Near the end of the target chain, an isoleucine sat in a loop beside a strand surface rich in aromatic side chains, and the starting binder gathered two of its helices around it. The target was a Mei2-like C-terminal RNA recognition motif domain-containing protein from Perkinsus olseni, possibly just one domain of it, and the binder was an 83-residue miniprotein. Nothing here was measured in a lab: all structures and binding effects were computed predictions.

Target sequence: MSPIALQTPVAAEIGPTPRGGVTTWMMRNVPSRYTQGELMQEISLAGFEGRFDFFYLPLDRVSMANAGNCFINFTTAEDASEFFDFFAGRVLGRFGSRKVVEVVPAAIQGLPI

Starting binder: DEEMIEFLKSLRKKLYELTGIKVVENMDYVEKELKKAKTKEEKKEIFKHYALGMIQYLAQMGYLSEEEIKALLEEVKEFLESQ

Predicted structure:
């Protein structure tokens, strides 16, 4: 059986995408000072450049900094699994942050539109 | 295209009406991206990014029911098919 973290159900099952398994993650506990470009760059430099086709880092309306969560979709479940293995439980490299990021399945899997 | 921008603004307003959450997007920046895109396919990809991003965020935070998510995604899909 796959690790429990990789077997979370496709909770939304919203999109008709042909992709099976988890391909879309939410990363939690993103340090608030990251911009979308900075976070995408760090993920790309970690070996994931060209392997994801959707990335979204929403802003918090009060602070106008990022909301602490980002969404990323990988073109294959294998790449998504590698992302989880690398980033889950990691501390990101900028701003001297000690925040440990979490990686959980996104509510909407794939690109259903 | 002005239709895509108007749809995204309308979607943001509908999301606010459903959830009470104002999704912060830089619509001026989105409009610039759409105008710089040279093909219809590129414009559709930019549009999908922002439409899906806004819905995903609120869905993930638990502010949308499964039925609301399906209806919103269908509305977006119907708009794209009209383009």
């Amino acid at each position: 059986m796959s690790p429990i973290a990789l077997q979370t159900p496709v909770a939304a099952e919203i999109g008709p995408t042909p992709r099976g398994g988890v391909t879309t993650w939410m990363m939690r506990n993103v340090p608030s000072r990251y911009t979308q470009g900075e976070l995408m760059q760090e993920i790309s430099l970690a070996g994931f450049e060209g392997r994801f086709d959707f990335f979204y880092l929403p802003l918090d309306r009060v602070s106008m900094a990022n909301a602490g969560n980002c969404f990323i979709n990988f073109t294959t479940a294998e790449d998504a699994s590698e992302f989880f293995d690398f980033f889950a439980g990691r501390v990101l490299g900028r701003f001297g942050s000690r925040k440990v990021v979490e990686v959980v399945p996104a509510a909407i899997q794939g690109l259903p539109i | 295209d002005e239709e895509m921008i108007e749809f995204l603004k309308s979607l943001r307003k509908k999301l606010y009406e459903l959830t009470g959450i104002k999704v912060v997007e830089n619509m001026d920046y989105v409009e610039k991206e759409l105008k710089k895109a040279k093909t219809k396919e590129e414009k559709k990809e930019i549009f999908k990014h922002y439409a899906l991003g806004m819905i995903q965020y609120l869905a993930q935070m638990g502010y949308l029911s499964e039925e609301e998510i399906k209806a919103l995604l269908e509305e977006v899909k119907e708009f794209l098919e009209s383009q």

That isoleucine was Ile108. The binder's helices 3 and 4 covered it and the rest of the target's tail, through Ile113. Helix 3 also crossed the target's Phe54 and Phe71, while a binder loop reached toward the target's Tyr56 and the loop following it. A script chose the replacements, and each mutant was built on and compared with the baseline, the best design up to that point.

## Glutamate at 60

The first mutant was p.Gln60Glu, in helix 3. The glutamine lay against the target's Met26, Phe71, Ala106 and Ala107 and hydrogen-bonded to the backbone of Pro105 and Ala107.

This mutant was expected to be a weaker binder, and no reliable complex emerged. Glutamate has nearly the same shape but cannot donate hydrogen bonds as an amide does, and its charge probably suited this nonpolar spot poorly.

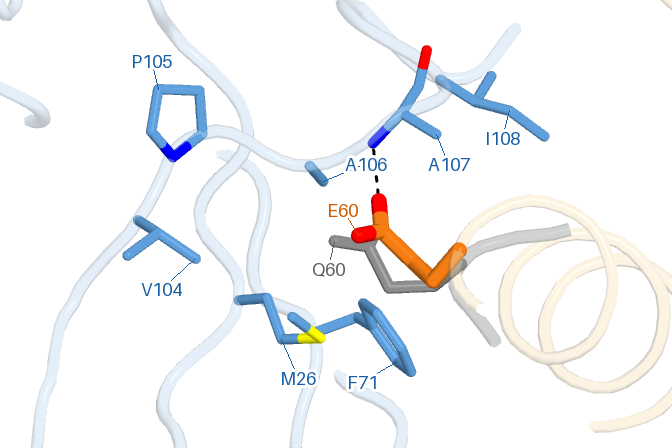
The p.Gln60Glu site near target Met26, Phe71, Pro105 and Ala107, with the old side chain gray, the new one orange and target residues blue. Each close-up shows one of several predicted models, with close polar atoms joined by dashes; some don't hold up in repeat predictions, and the text doesn't count them.

## Serine at 66

In helix 4, p.Glu66Ser replaced a residue with no consistent target contact.

Predicted binding stayed about the same, and the baseline was kept. Serine made no lasting contact either, so the position apparently mattered little to the interface.

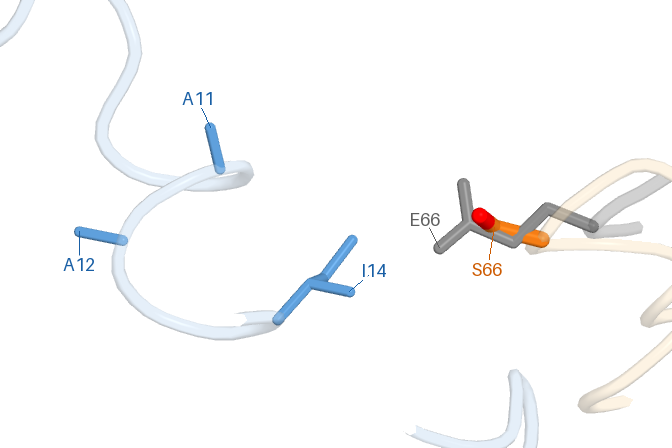
The p.Glu66Ser site with target Ala11, Ala12 and Ile14.

## Positions 49, 60 and 69

Next came p.His49Leu/p.Gln60Leu/p.Ile69Val. His49, in helix 3, grazed the target's Gln36 and Phe54 through Tyr56. Gln60 held its backbone hydrogen bonds, and Ile69, in helix 4, rested on target Ile108.

A much weaker binder was expected, with no dependable placement on the target. Leucine cannot make Gln60's hydrogen bonds, a plausible cause, though the other replacements may have contributed.

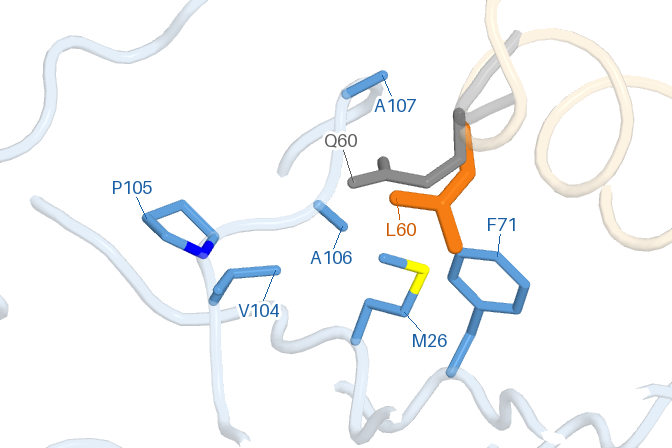
The p.Gln60Leu replacement, overlaid on the baseline pose, near target Met26, Phe71, Pro105 and Ala107.

## Glutamate at 57

The replacement p.Tyr57Glu removed a helix 3 ring that touched the target's Pro58, Ala67 and Phe71.

The mutant was expected to be a stronger binder and became the baseline. Glu57 kept only the Pro58 contact, so the contacts did not explain the gain. Perhaps the bulky ring had kept the helix from settling.

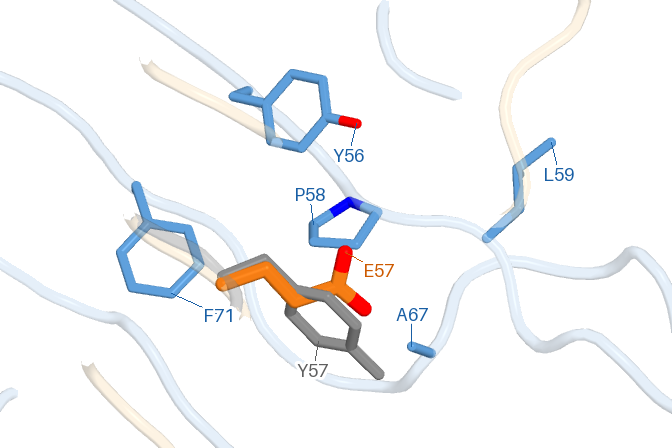
The p.Tyr57Glu site beside target Pro58, Ala67 and Phe71.

## Leucine at 25

In the binder's loop, p.Glu25Leu changed a residue that hydrogen-bonded to target Tyr56.

The prediction was for a far weaker binder, and its position on the target was uncertain. Leucine has no side-chain oxygen to accept a bond from a tyrosine hydroxyl, so the loop may have lost a tether.

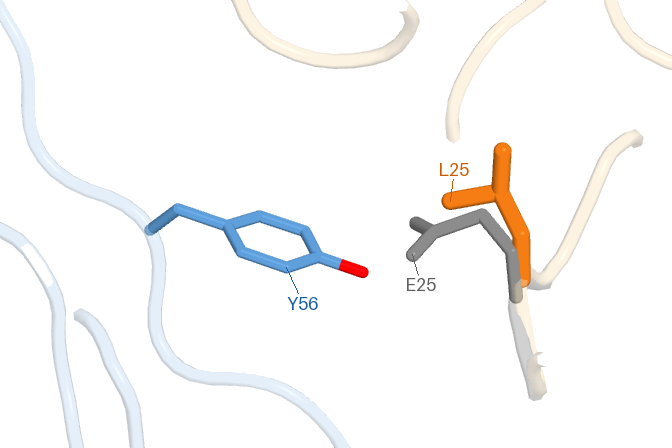
The p.Glu25Leu site and target Tyr56.

## Isoleucine at 22

In the same loop, p.Lys22Ile replaced a lysine that only brushed target Arg61.

This was expected to be neither a stronger nor a weaker binder, and Lys22 stayed. Isoleucine did pack against Arg61, but an extra contact at the rim was apparently worth little.

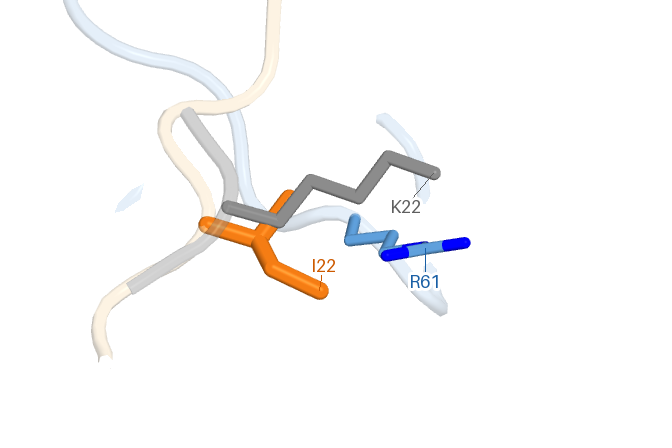
The p.Lys22Ile site next to target Arg61.

## Positions 24, 56 and 73

The mutant p.Val24Gly/p.Gln56Asn/p.Leu73Lys spanned the interface. Val24, in the loop, touched the target's Leu59, Arg61 and Met64. Gln56, in helix 3, lay against target Phe71 and Ile108 and hydrogen-bonded to the Ile108 backbone. Leu73, in helix 4, covered target Pro112 and Ile113.

Together they were expected to make a much weaker binder, and no convincing complex formed. Asparagine may have been too short for the backbone bond, lysine brought charge to a greasy patch, and glycine could have loosened the loop. Their effects could not be separated.

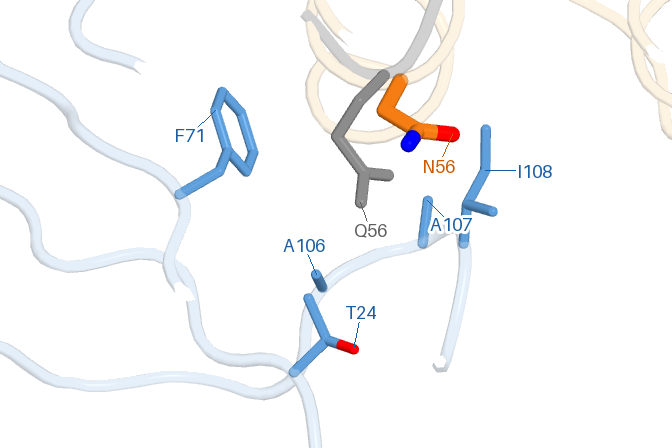
The p.Gln56Asn replacement, overlaid on the baseline pose, near target Phe71 and Ile108.

## Lysine at 56

With p.Gln56Lys, the glutamine that touched target Phe71 and bonded to the Ile108 backbone was changed alone.

That sufficed for a far weaker predicted binder, without a trustworthy pose. The pocket seemed to need a neutral amide of glutamine's reach, whereas lysine is longer, charged and unable to accept a hydrogen bond.

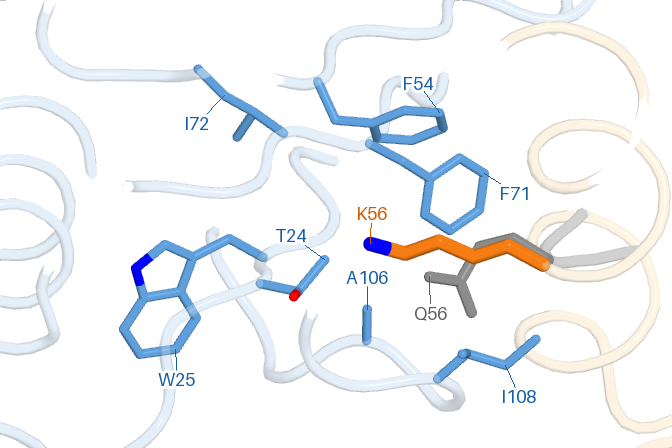
The p.Gln56Lys replacement, overlaid on the baseline pose, among target Phe54, Phe71 and Ile108.

## Positions 26, 48 and 49

In p.Asn26Lys/p.Lys48Arg/p.His49Asn, the loop residue Asn26 had no regular target partner. In helix 3, Lys48 leaned on target Ile113, while His49 now touched target Tyr56 and hydrogen-bonded to the Phe55 backbone.

The combination was expected to be a much stronger binder, and all three replacements entered the baseline. Lys26 reached target Leu59. Arg48 touched target Leu111 and Ile113 and hydrogen-bonded to the Ile113 backbone. Asn49 gave up histidine's contacts for one with target Phe54, and the binder's Tyr50 met target Tyr56. A better grip at both ends of the site may explain the gain, but no single replacement could be credited.

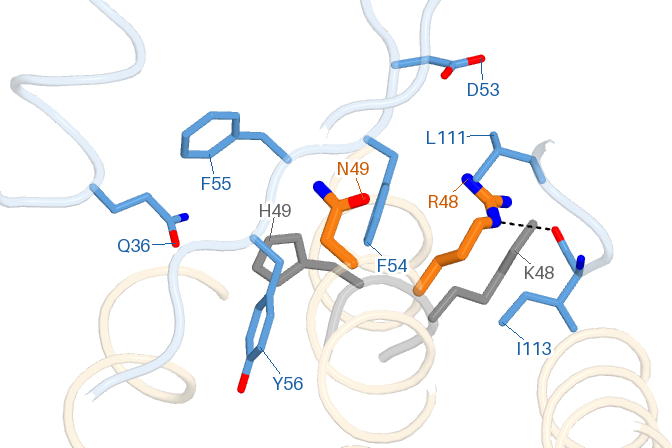
The p.Lys48Arg/p.His49Asn sites near target Phe54, Phe55, Tyr56, Leu111 and Ile113.

## Positions 25, 55 and 69

The mutant p.Glu25Asp/p.Ile55Ala/p.Ile69Met altered the glutamate bonded to target Tyr56 and two isoleucines near target Ile108. Ile55 skimmed it from helix 3, and Ile69 packed against it.

It was expected to be a weaker binder and was set aside. Ala55 and Met69 kept similar contacts, but the shorter Asp25 lost hold of the target. Elsewhere, Arg48 left target Leu111 and Tyr50 left target Tyr56. These losses may have outweighed the gains, which included a bond from Asn49 to the target's Phe55 backbone and contact between Leu73 and target Ile108.

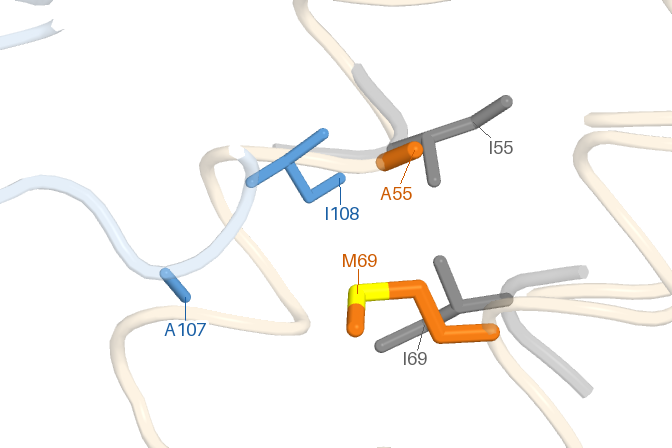
The p.Ile55Ala/p.Ile69Met sites with target Ala107 and Ile108.

## Positions 56, 59 and 80

The replacements p.Gln56Leu/p.Ala59Gly/p.Leu80Ile all faced the target's tail. Gln56 bonded to the Ile108 backbone, Ala59 touched Ile108 from helix 3, and Leu80 touched Ile113 from helix 4.

The expected result was a far weaker binder, with no well-defined complex. Losing the amide at 56 fitted the earlier pattern, although glycine also removes a packing methyl group and tends to destabilize helices.

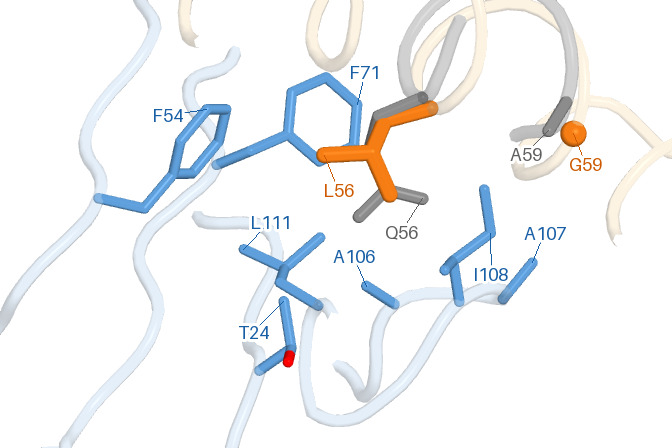
The p.Gln56Leu/p.Ala59Gly sites near target Phe71, Ala107 and Ile108.

## Methionine at 73

The replacement p.Leu73Met exchanged one hydrophobic side chain for another where helix 4 covered target Pro112 and Ile113.

The mutant was expected to be a much weaker binder. Met73 kept Pro112 but lost Ile113, and Gln60's bond to the target's Pro105 backbone also disappeared. Leucine's branched shape may have held the tail in a way that flexible methionine could not.

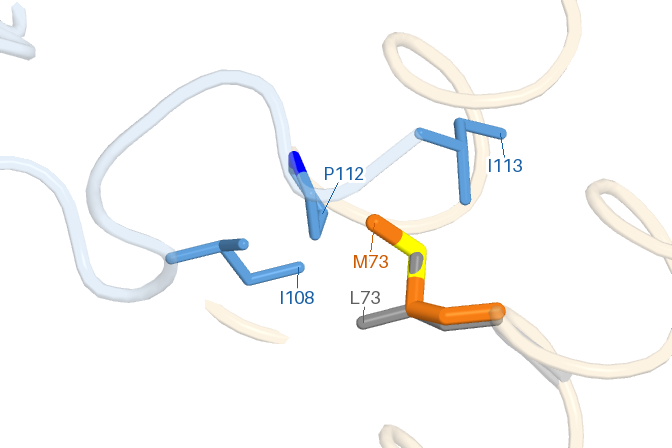
The p.Leu73Met site facing target Ile108, Pro112 and Ile113.

## Glutamate at 53

In helix 3, p.Gly53Glu added a side chain where glycine made only glancing contact with target Phe54 and Tyr56.

A far weaker binder was predicted, and it could not be placed with confidence. Glycine probably let the helix lie close to the target's strand, leaving no room for a long, charged group.

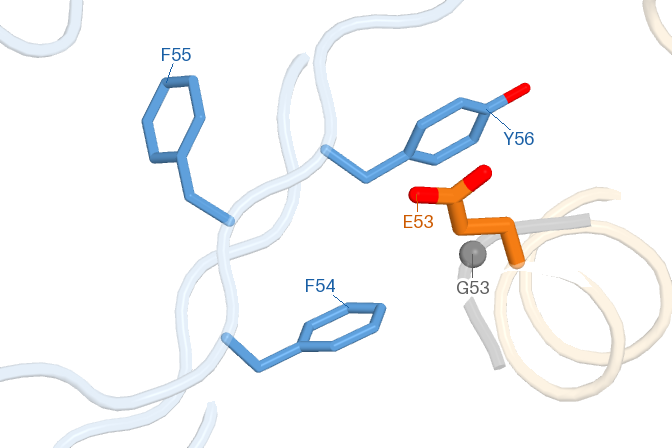
The p.Gly53Glu site over target Phe54, Phe55 and Tyr56.

## Tyrosine at 25

With p.Glu25Tyr, an aromatic ring replaced the loop's hydrogen-bond partner for target Tyr56.

This mutant was expected to be a weaker binder. Tyr25 found no stable contact and Val24 lost target Leu59, although Leu52 gained target Ile113. Given the leucine and aspartate mutants, the bond seemed to need both glutamate's carboxylate and its length.

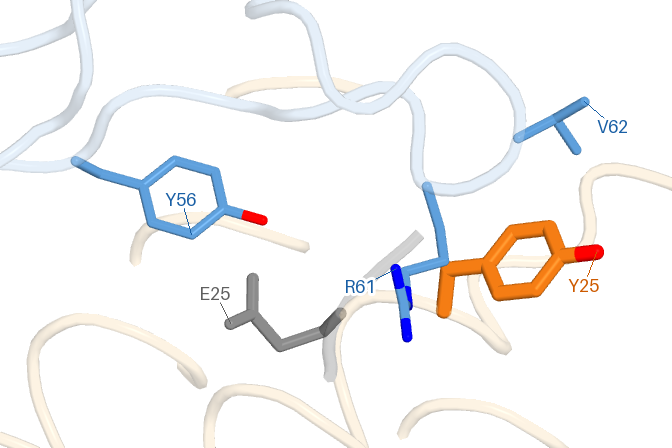
The p.Glu25Tyr site near target Tyr56, Arg61 and Val62.

## Positions 48, 50 and 54

Helix 3 carried all of p.Arg48Phe/p.Tyr50Gly/p.Met54His. Arg48 touched target Leu111 and Ile113 and bonded to the latter's backbone. Tyr50 lay against target Tyr56, which Met54 just grazed.

The mutant was expected to be a much weaker binder, and no credible arrangement was found. Removing both a hydrogen-bond donor and a packing ring could account for that, but the blame could not be divided.

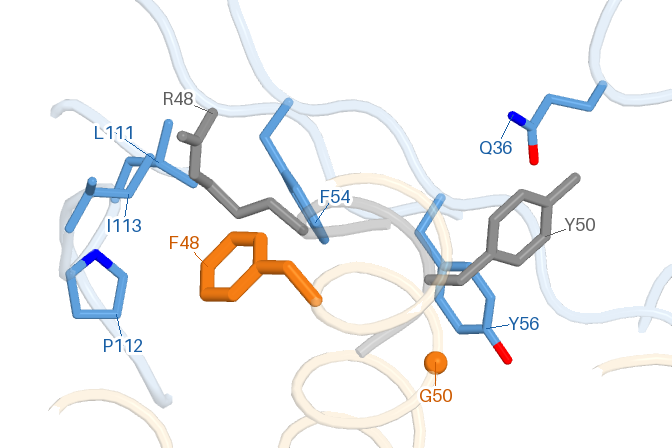
The p.Arg48Phe/p.Tyr50Gly sites with target Tyr56, Leu111 and Ile113.

## Tryptophan at 59

The replacement p.Ala59Trp put the largest side chain where a methyl group had met target Ile108.

Predictions pointed to a far weaker binder with no settled pose. The indole ring probably could not fit without pushing helix 3 away from the tail.

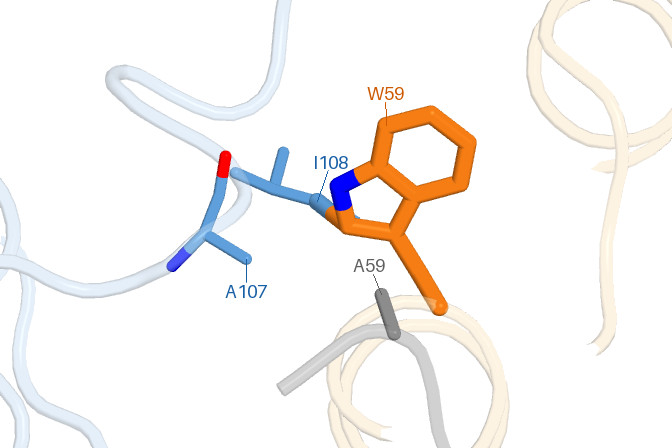
The p.Ala59Trp site beside target Ala107 and Ile108.

## Alanine at 24

Back in the loop, p.Val24Ala trimmed a side chain that touched the target's Leu59, Arg61 and Met64.

This one was expected to be a stronger binder, and it became the baseline. Ala24 kept Leu59 and Met64 but released Arg61. Lys26 gained a hydrogen bond to target Tyr56, which Glu25 no longer held. The smaller residue may have let the loop reseat.

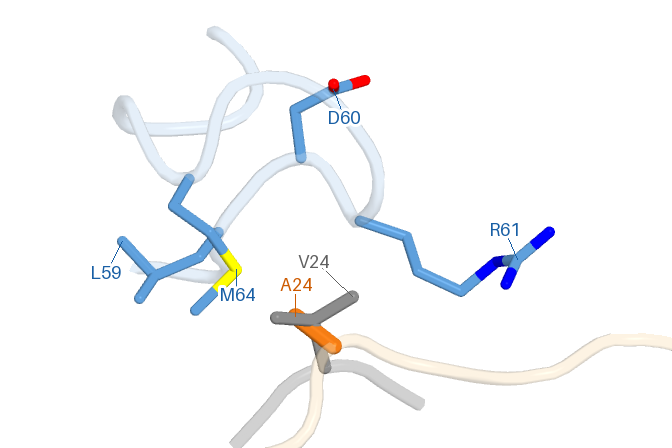
The p.Val24Ala site against target Leu59, Arg61 and Met64.

## Phenylalanine at 29

In helix 2, p.Tyr29Phe removed the hydroxyl from a tyrosine that rested on target Leu59.

A weaker binder was expected, so tyrosine stayed. Phe29 had no persistent target contact. Lys26 shifted to target Met64, losing Leu59 and its bonds to Tyr56 and the Leu57 backbone, while Glu25 regained target Tyr56. The hydroxyl may have helped organize the binder's loop.

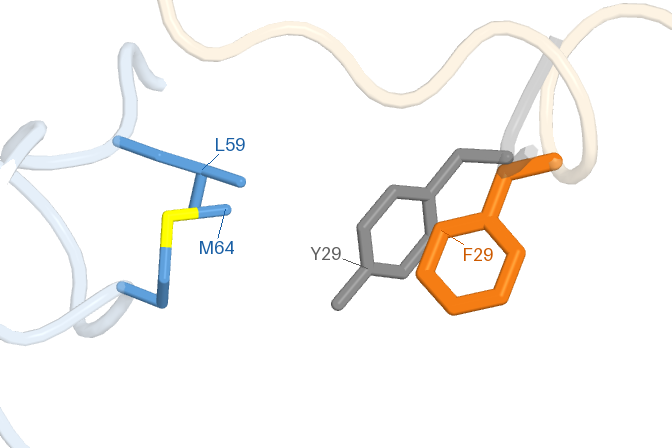
The p.Tyr29Phe site with target Leu59 and Met64.

## Positions 57, 60 and 77

In p.Glu57Phe/p.Gln60Tyr/p.Lys77Met, Glu57 had touched target Pro58, and Gln60 had bonded to the target's Pro105 and Ala107 backbone. Lys77, in helix 4, had made only light contact with target Pro112 and Ile113.

This was expected to be a far weaker binder, with no reliable pose. It removed the amide at 60 and returned a ring to 57, both plausible liabilities given earlier mutants, though neither was isolated here.

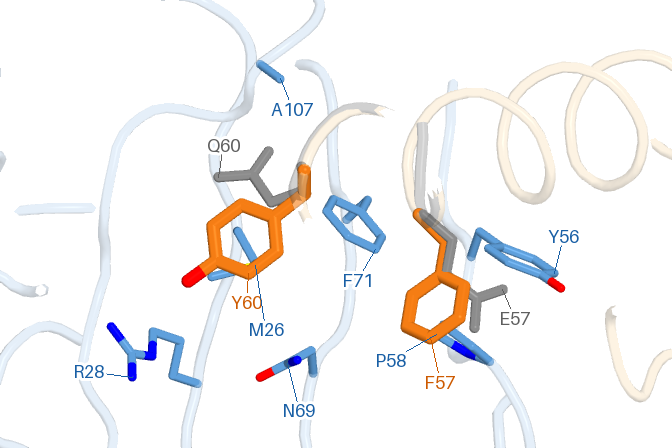
The p.Glu57Phe/p.Gln60Tyr sites near target Met26, Pro58, Phe71 and Ala107.

## What the target wanted

The best design carried p.Val24Ala/p.Asn26Lys/p.Lys48Arg/p.His49Asn/p.Tyr57Glu. It was expected to be a much stronger binder than the starting design, and its interface was modelled with confidence.

Final binder: DEEMIEFLKSLRKKLYELTGIKVAEKMDYVEKELKKAKTKEEKKEIFRNYALGMIQELAQMGYLSEEEIKALLEEVKEFLESQ

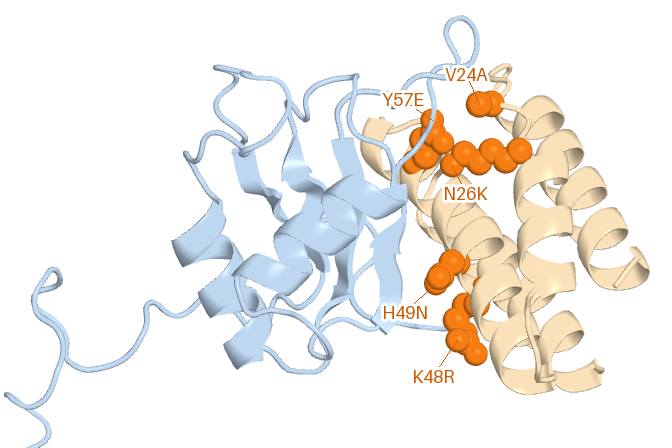
The final complex, with the target pale blue, the binder pale orange and side chains that differ from the start as orange spheres.

The predictions favored a binder that read the backbone of the target's tail with two neutral amides, Gln56 and Gln60. Every mutant that altered either was expected to bind more weakly. Around them, the binder's Leu52, Ala59, Ile69, Leu73 and Val76 gave target Ile108, Pro112 and Ile113 a hydrophobic cradle in which shape mattered, with a small residue favored at 59 and leucine at 73.

Over the target's strands, the predictions favored keeping Gly53, having glutamate rather than tyrosine at 57, and retaining Tyr50 against target Tyr56. Arg48, Asn49 and Lys26 were favored as a set. Near target Leu59, the preferred arrangement was a compact Ala24, a Tyr29 with its hydroxyl, and a long polar side chain reaching target Tyr56, first Glu25 and later Lys26.

The changes to avoid were charge in place of either glutamine, bulk at 53 or 59, and even a mild swap at 73. Positions 22 and 66 tolerated the replacements tried, and extra contacts alone did not ensure stronger predicted binding.